The target is an exonuclease from Thermoprotei, possibly a single domain of it: MILVLHAPTSPHMVVEFVKTASVARIARELVIVITRPGGLAAQSGVPEAWKHAHKSGLAFSVLPELSDAIDLYKPSEIYIFSRTREWVDFKEVMIGSNTMLIFPSGEQPLGKEGVERARGVGFSEFSKDLGPVQSLSIALYIVMTKTSLVKNE

The starting design is a 71-residue minibinder: SLEEKIKDFIEKMFDEPVKIEKEKEIIIKRSSGKELTLYILKVYDLDGNELDGSPVQVIVDNGIVYINNLN

Modelled complex:
Amino acid sequence: MILVLHAPTSPHMVVEFVKTASVARIARELVIVITRPGGLAAQSGVPEAWKHAHKSGLAFSVLPELSDAIDLYKPSEIYIFSRTREWVDFKEVMIGSNTMLIFPSGEQPLGKEGVERARGVGFSEFSKDLGPVQSLSIALYIVMTKTSLVKNE
Amino acid sequence: SLEEKIKDFIEKMFDEPVKIEKEKEIIIKRSSGKELTLYILKVYDLDGNELDGSPVQVIVDNGIVYINNLN
């Protein structure tokens, strides 16, 4: 499962996104990608986040654009945590090893390239989109809970 | 300079002064037709010991340093 934090400018957001993924029981099955980092996120957030990812054996890449992540990983399905388009509850989607989940930072404008291919997802229990770290935490919880119920039952 | 930017970035990753050796340069073709340069860098402490986490793969685009660490 490829997890993309898109367009962060806050170093704290980058570090917390990676730290959250690094403590998941499935962390070794995750690929974290930061795309279009700007400002202090690029200069200090990324090096700090790398230390956490390296220590945890978490796959971690940082790329100039979202399209670079799509070109590199060639995902079979792409979802984006944004209700600005047609969206379904995240609990209803099938997640595989080659699924890409895009978490917009909300700190820079979304481009249209690559995002046009993504289906919208969200959590029906919440009236609005959450921040990327909060969405990541809930998404990972759902994935780990569904995988445990399906595989280990 | 670009070399200095890369070194400063790597020193933040490892939290210490480093010596860097460029092992390889790889051209990545984007779907847009544009190309990116990937550097494979060996990273040593000042005593000549290769650091844990070396080698690192970095991409440089428009003076910005990115990381390409695939498992």

Nothing was measured at the bench, so all structures and all effects on binding described here are computational predictions.

## Mutant 1: D52S and L70V

The binder loop substitutions D52S and L70V ranked far worse than the starting design, which remained the incumbent. D52 had brushed target W50 and H54, whereas serine made no lasting contact. L70 had rested against target L72 and Y73, but the shorter valine only grazed Y73. Binder L36 also lost target P64, and binder I67 lost target V46. Either substitution could have been responsible.

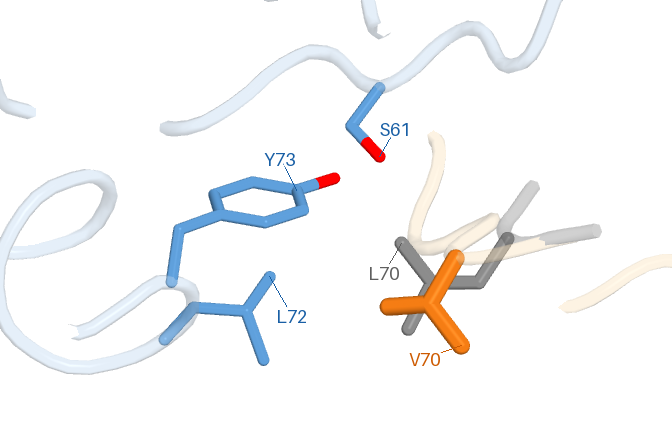
L70V near target S61, L72 and Y73, with the old side chain in gray, the new one in orange and target residues in blue. Dashes in these pictures mark polar contacts in a single prediction; some don't hold up in repeat predictions, and the text doesn't count them.

## Mutant 2: D52S

With D52S alone, predicted affinity again fell steeply, and the incumbent stood. The light contacts with target W50 and H54 disappeared, binder D15 stopped packing against target K51, and binder I67 came away from target V46 and W50. These wider losses suggest that the substitution shifted how the binder sat. L70V was therefore not needed to explain the previous drop.

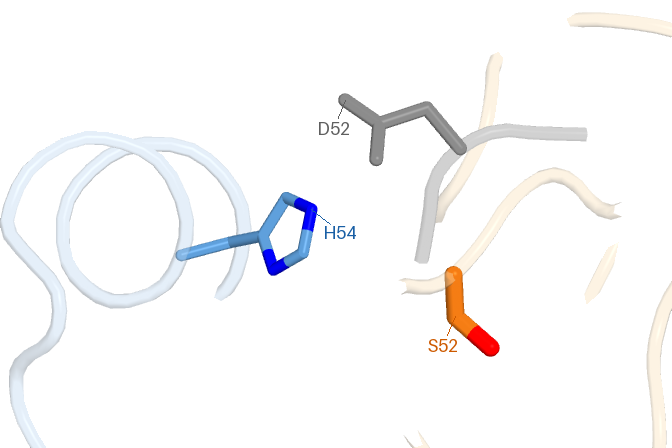
D52S beside target H54.

## Mutant 3: N69P

N69P ranked better and became the incumbent. In this binder loop, asparagine had lain against target F60 and shared a backbone hydrogen bond with it. Proline gave up both interactions and settled against target S61 and L72. Binder I67 picked up the contact with F60, while binder L36 lost target P64. Proline has no backbone NH to donate, but its ring offers nonpolar surface and restricts the loop, which may have more than repaid the lost bond.

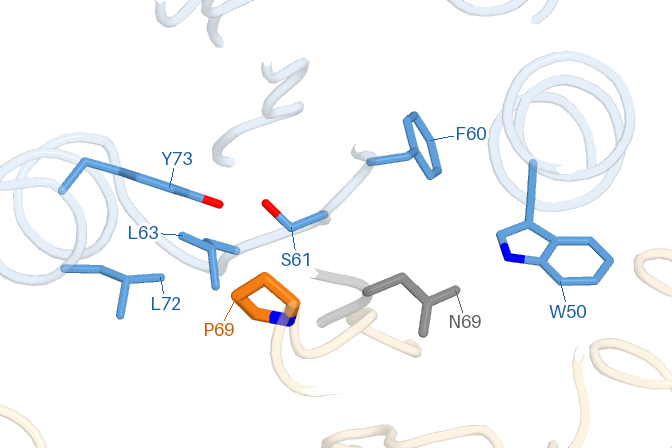
N69P among target W50, F60, S61, L63, L72 and Y73.

## Mutant 4: R30E and I64V

The predicted effect of R30E with I64V was strongly negative, and neither was kept. R30, on the binder's first strand, had lain against target P64 and formed a salt bridge with target D68. Glutamate put a negative charge beside that aspartate instead. On the fourth strand, I64 had skimmed target P37 and A42, and valine reached only A42. Charge repulsion is the likelier cause, although the substitutions were not separated.

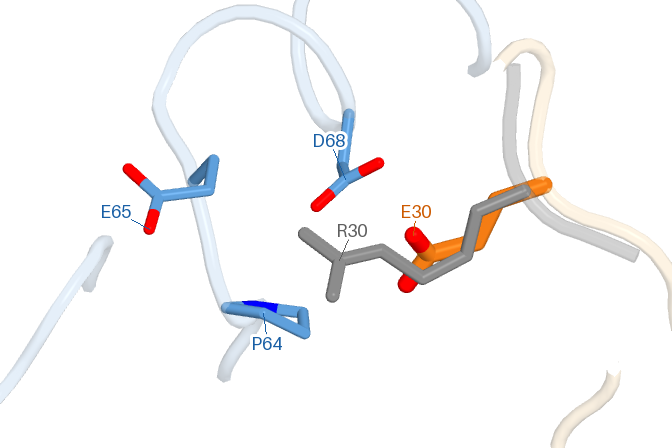
R30E near target P64, E65 and D68.

## Mutant 5: I67F

I67F was expected to be a much weaker binder, so isoleucine stayed. From the fourth strand, I67 had fitted against target V46, W50, F60 and V62. Phenylalanine kept the backbone hydrogen bond to V62, but its packing was limited to W50 and F60. Binder P69 also traded target L72 for F60. The flat ring probably suited this hydrophobic patch less well than a compact, branched side chain.

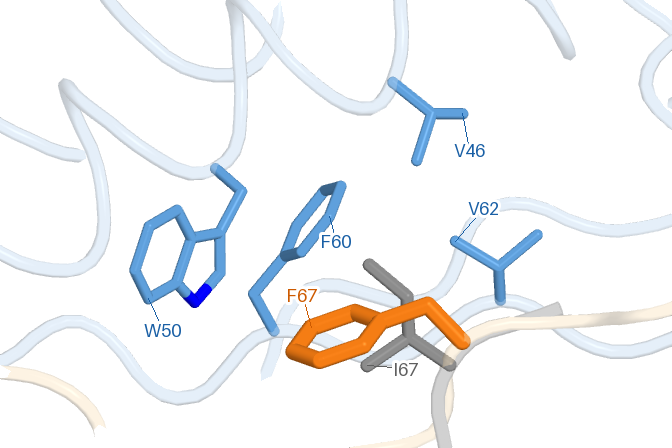
I67F with target V46, W50, F60 and V62.

## Mutant 6: K12E, R30K, I64V and Y66R

Combining K12E, R30K, I64V and Y66R ranked far worse, leaving the incumbent in place. The mutant could not be placed reliably on the target, so only the old contacts offer clues. K12, in the first helix, had hydrogen-bonded to the backbone of target Q43 and leaned on P47. R30 had paired with target D68, I64 had been peripheral, and Y66 had covered target P37, V62, L63 and P64. Putting a charge on that nonpolar patch was plausibly costly, but no single substitution can be blamed.

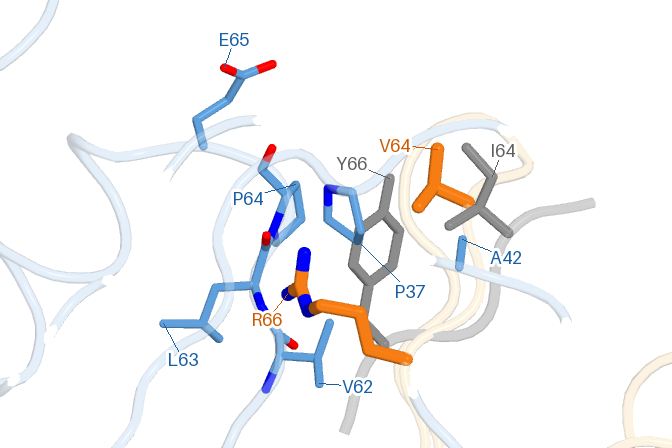
Y66R and I64V, laid onto the earlier design's pose, with target P37, A42, V62, L63, P64 and E65.

## Mutant 7: K12Y and P69F

Predicted affinity decreased sharply with K12Y and P69F, and both were discarded. No trustworthy binding arrangement emerged. Tyrosine replaced the flexible lysine that had reached target Q43 and P47, and phenylalanine replaced the proline seated against target S61 and L72. Either ring may have been too bulky, and the loop may also have missed proline's stiffness.

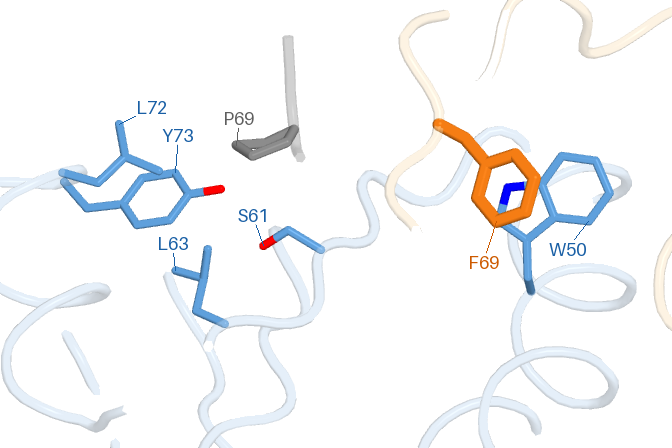
P69F, laid onto the earlier design's pose, with target W50, S61, L63, L72 and Y73.

## Mutant 8: S31R and D52L

S31R together with D52L had a large negative predicted effect, and the incumbent was retained. Both loop residues had been making hydrogen bonds in the incumbent, S31 to target D71 and D52 to target H54. The mutant's position on the target was too uncertain to read new contacts. Arginine might seem a natural partner for an aspartate, but it needs much more room than serine, and a leucine side chain cannot hydrogen-bond at all. Either could have mattered.

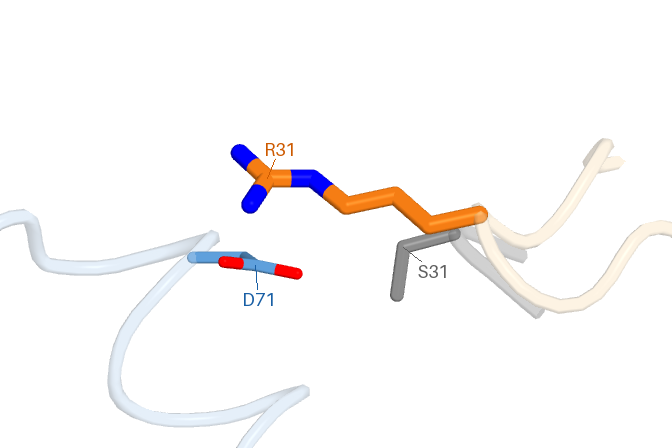
S31R, laid onto the earlier design's pose, beside target D71.

## Mutant 9: I28F and D52S

Predicted affinity rose with I28F and D52S, making this mutant the incumbent. On the first strand, I28 had made no persistent contact, while phenylalanine lightly touched target L63 and D68. S52 preserved a hydrogen bond to target H54 and added another through its backbone.

The same D52S had ranked far worse in the starting design. It now had P69 and F28 for company, which may have positioned the loop where serine could engage H54. A substitution's value can depend on its background, though the credit here cannot be divided between the pair.

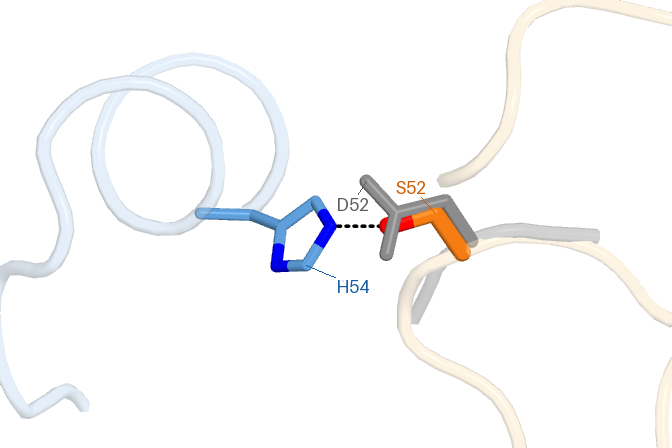
D52S next to target H54.

## Mutant 10: K12R and F14E

The first-helix substitutions K12R and F14E were expected to give a far weaker binder and were dropped. The modelled complex was unreliable. K12 had contacted target Q43 and P47, and F14 had rested on target W50. Arginine preserved the positive charge, whereas glutamate exchanged an aromatic ring for an acid beside the tryptophan. That makes F14E the more natural suspect, without clearing K12R.

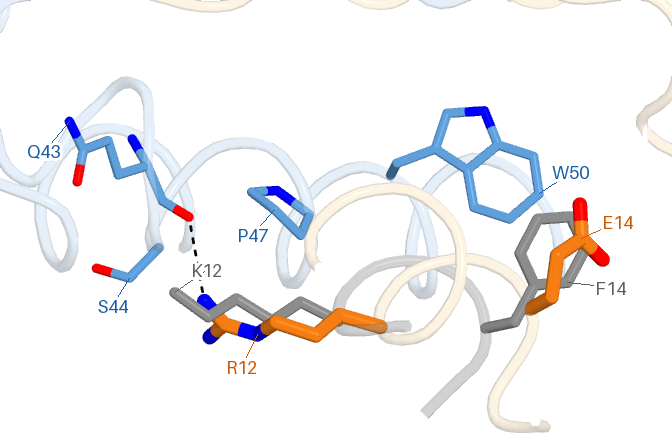
K12R and F14E with target Q43, S44, P47 and W50.

## Mutant 11: V56M and N68L

V56M with N68L increased predicted affinity, and both passed into the new incumbent. On the third strand, V56 had scarcely reached target W50, but the longer methionine lay against it. In the loop after the fourth strand, N68 had no stable partner, while leucine met target L63. Binder I64 also gained packing against target A42.

In exchange, binder Y66 lost target P37, binder I67 lost W50, and binder P69 lost target S61. The added hydrophobic contacts presumably outweighed these losses, though neither substitution was tested alone.

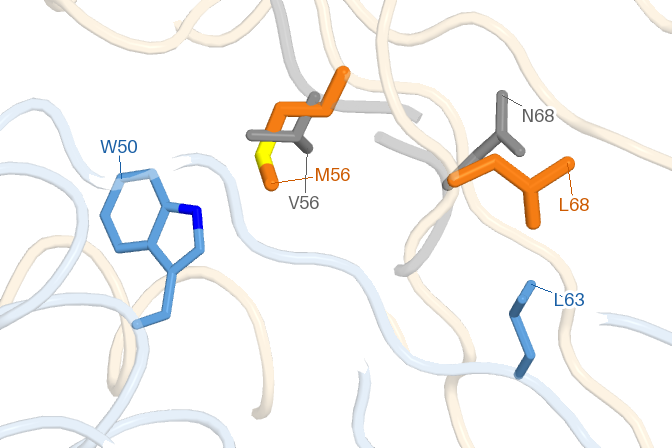
N68L and V56M with target W50 and L63.

## Mutant 12: D15Y and F28R

D15Y and F28R ranked worse, so the incumbent held. D15, in the loop after the first helix, had formed a salt bridge with target K51. Tyrosine lay against that lysine but could not complement its charge. At binder position 28, neither phenylalanine nor arginine now held a consistent contact. The lost salt bridge is the most evident explanation, although F28R may have contributed.

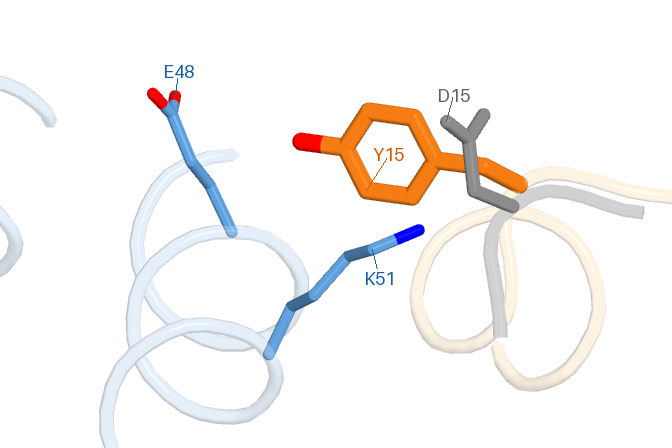
D15Y near target E48 and K51.

## Mutant 13: E23I

E23I left predicted affinity essentially unchanged and was not adopted. Neither side chain at this first-strand position engaged the target, consistent with a site outside the interface. Binder M56 lost its contact with target W50 without an evident penalty, a caution against reading too much into any one contact.

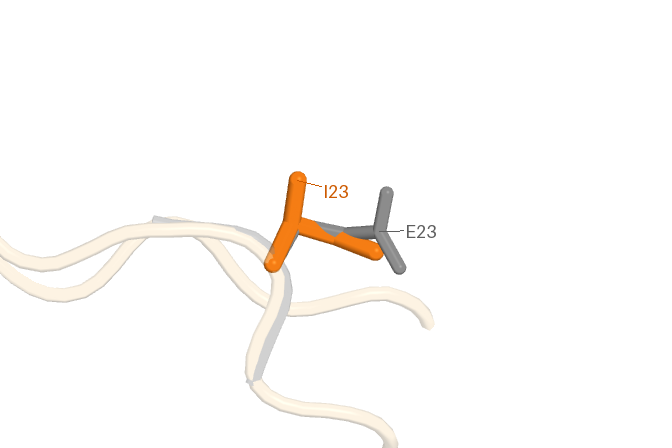
E23I, with no target residue close enough to be drawn.

## Mutant 14: Y66S and L68E

With Y66S and L68E, predicted affinity fell a long way, and the incumbent stayed. No dependable pose was found. Y66 had spanned target V62, L63 and P64, and L68 had also contacted L63. Serine removed most of the first side chain, and glutamate brought charge to the second. Together they probably stripped this nonpolar stretch of its cover.

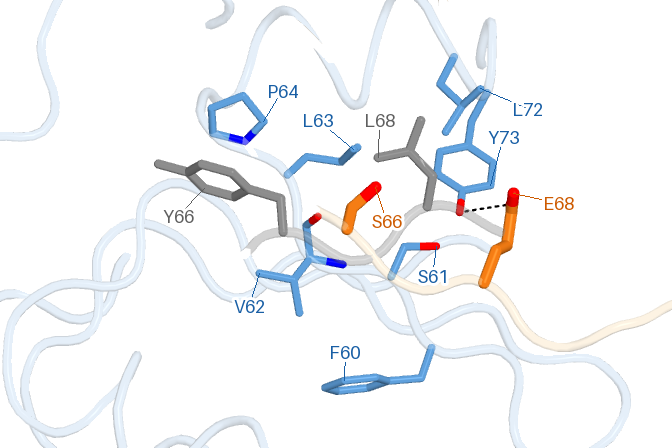
Y66S and L68E with target F60, S61, V62, L63, P64, L72 and Y73.

## Mutant 15: F14Y, I26E, L46K and L70S

The predicted effect of F14Y, I26E, L46K and L70S was positive, and all four were carried forward. Y14 rested on target W50 as phenylalanine had. Binder positions 26, 46 and 70 had no regular target contact before or after, L70 having already lost the partners it had at the start.

Nearby gains involved the unchanged binder S31, which gave up its hydrogen bond to target D71, met target S67, and bonded to target D68 through both side chain and backbone. Replacing three nonpolar residues with polar ones may have suited the binder's surface, but the contacts do not show which substitution helped.

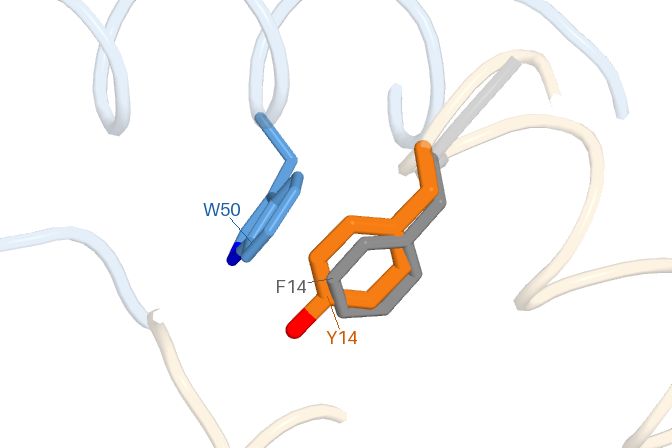
F14Y beside target W50.

## Mutant 16: R30L and G53N

R30L with G53N ranked about level with the incumbent and did not replace it. Leucine kept arginine's packing against target P64 and D68 but lost the salt bridge. G53 had only brushed target H54, whereas asparagine hydrogen-bonded to it and lay against both H54 and W50. Meanwhile, binder S52 lost its backbone bond to H54, and binder S31 lost packing against target D71. Gains and losses may have cancelled, or the salt bridge may have mattered less than avoiding repulsion.

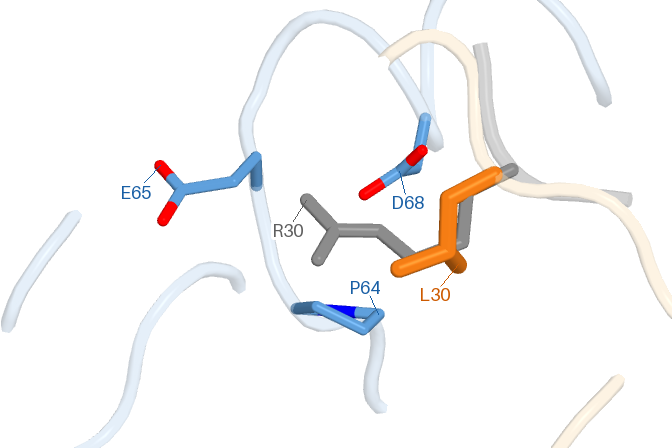
R30L near target P64, E65 and D68.

## The final design and what the target wants

The best design was mutant 15, which ranked far better than the start and had a confidently predicted interface. It carried F14Y, I26E, I28F, L46K, D52S, V56M, N68L, N69P and L70S.

Its sequence: SLEEKIKDFIEKMYDEPVKIEKEKEEIFKRSSGKELTLYILKVYDKDGNELSGSPMQVIVDNGIVYILPSN

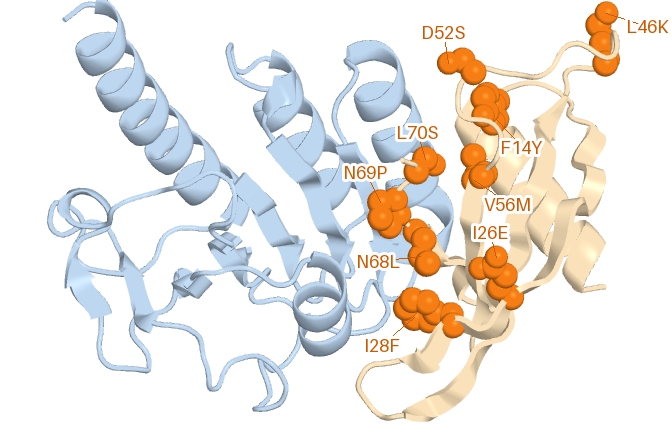
The whole final complex, with the target in pale blue, the binder in pale orange and side chains that differ from the start as orange spheres.

The predictions favored nonpolar cover for two target patches. At target V46, P47 and W50, the binder supplied F9, K12, M13, an aromatic ring at position 14 and M56. At target V62, L63 and P64, it supplied Y66, I59, L68 and the branched I67, whose backbone paired with V62. Y66 also reached target P37, and P69 met target L72.

Around these patches, the predictions favored matched polar partners: binder D15 for target K51, a small hydrogen-bonding S31 for target S67 and D68, and S52 for target H54, though that serine was favorable only in the later background. Binder R30 complemented target D68, with leucine tolerated there alongside G53N.

The changes to avoid were phenylalanine at binder position 67 and, less certainly because they came in combinations, acids at 14, 30 or 68, loss of the ring at 66, loss of the charge at 15, bulky residues at 31 or 69, leucine at 52, and replacement of K12.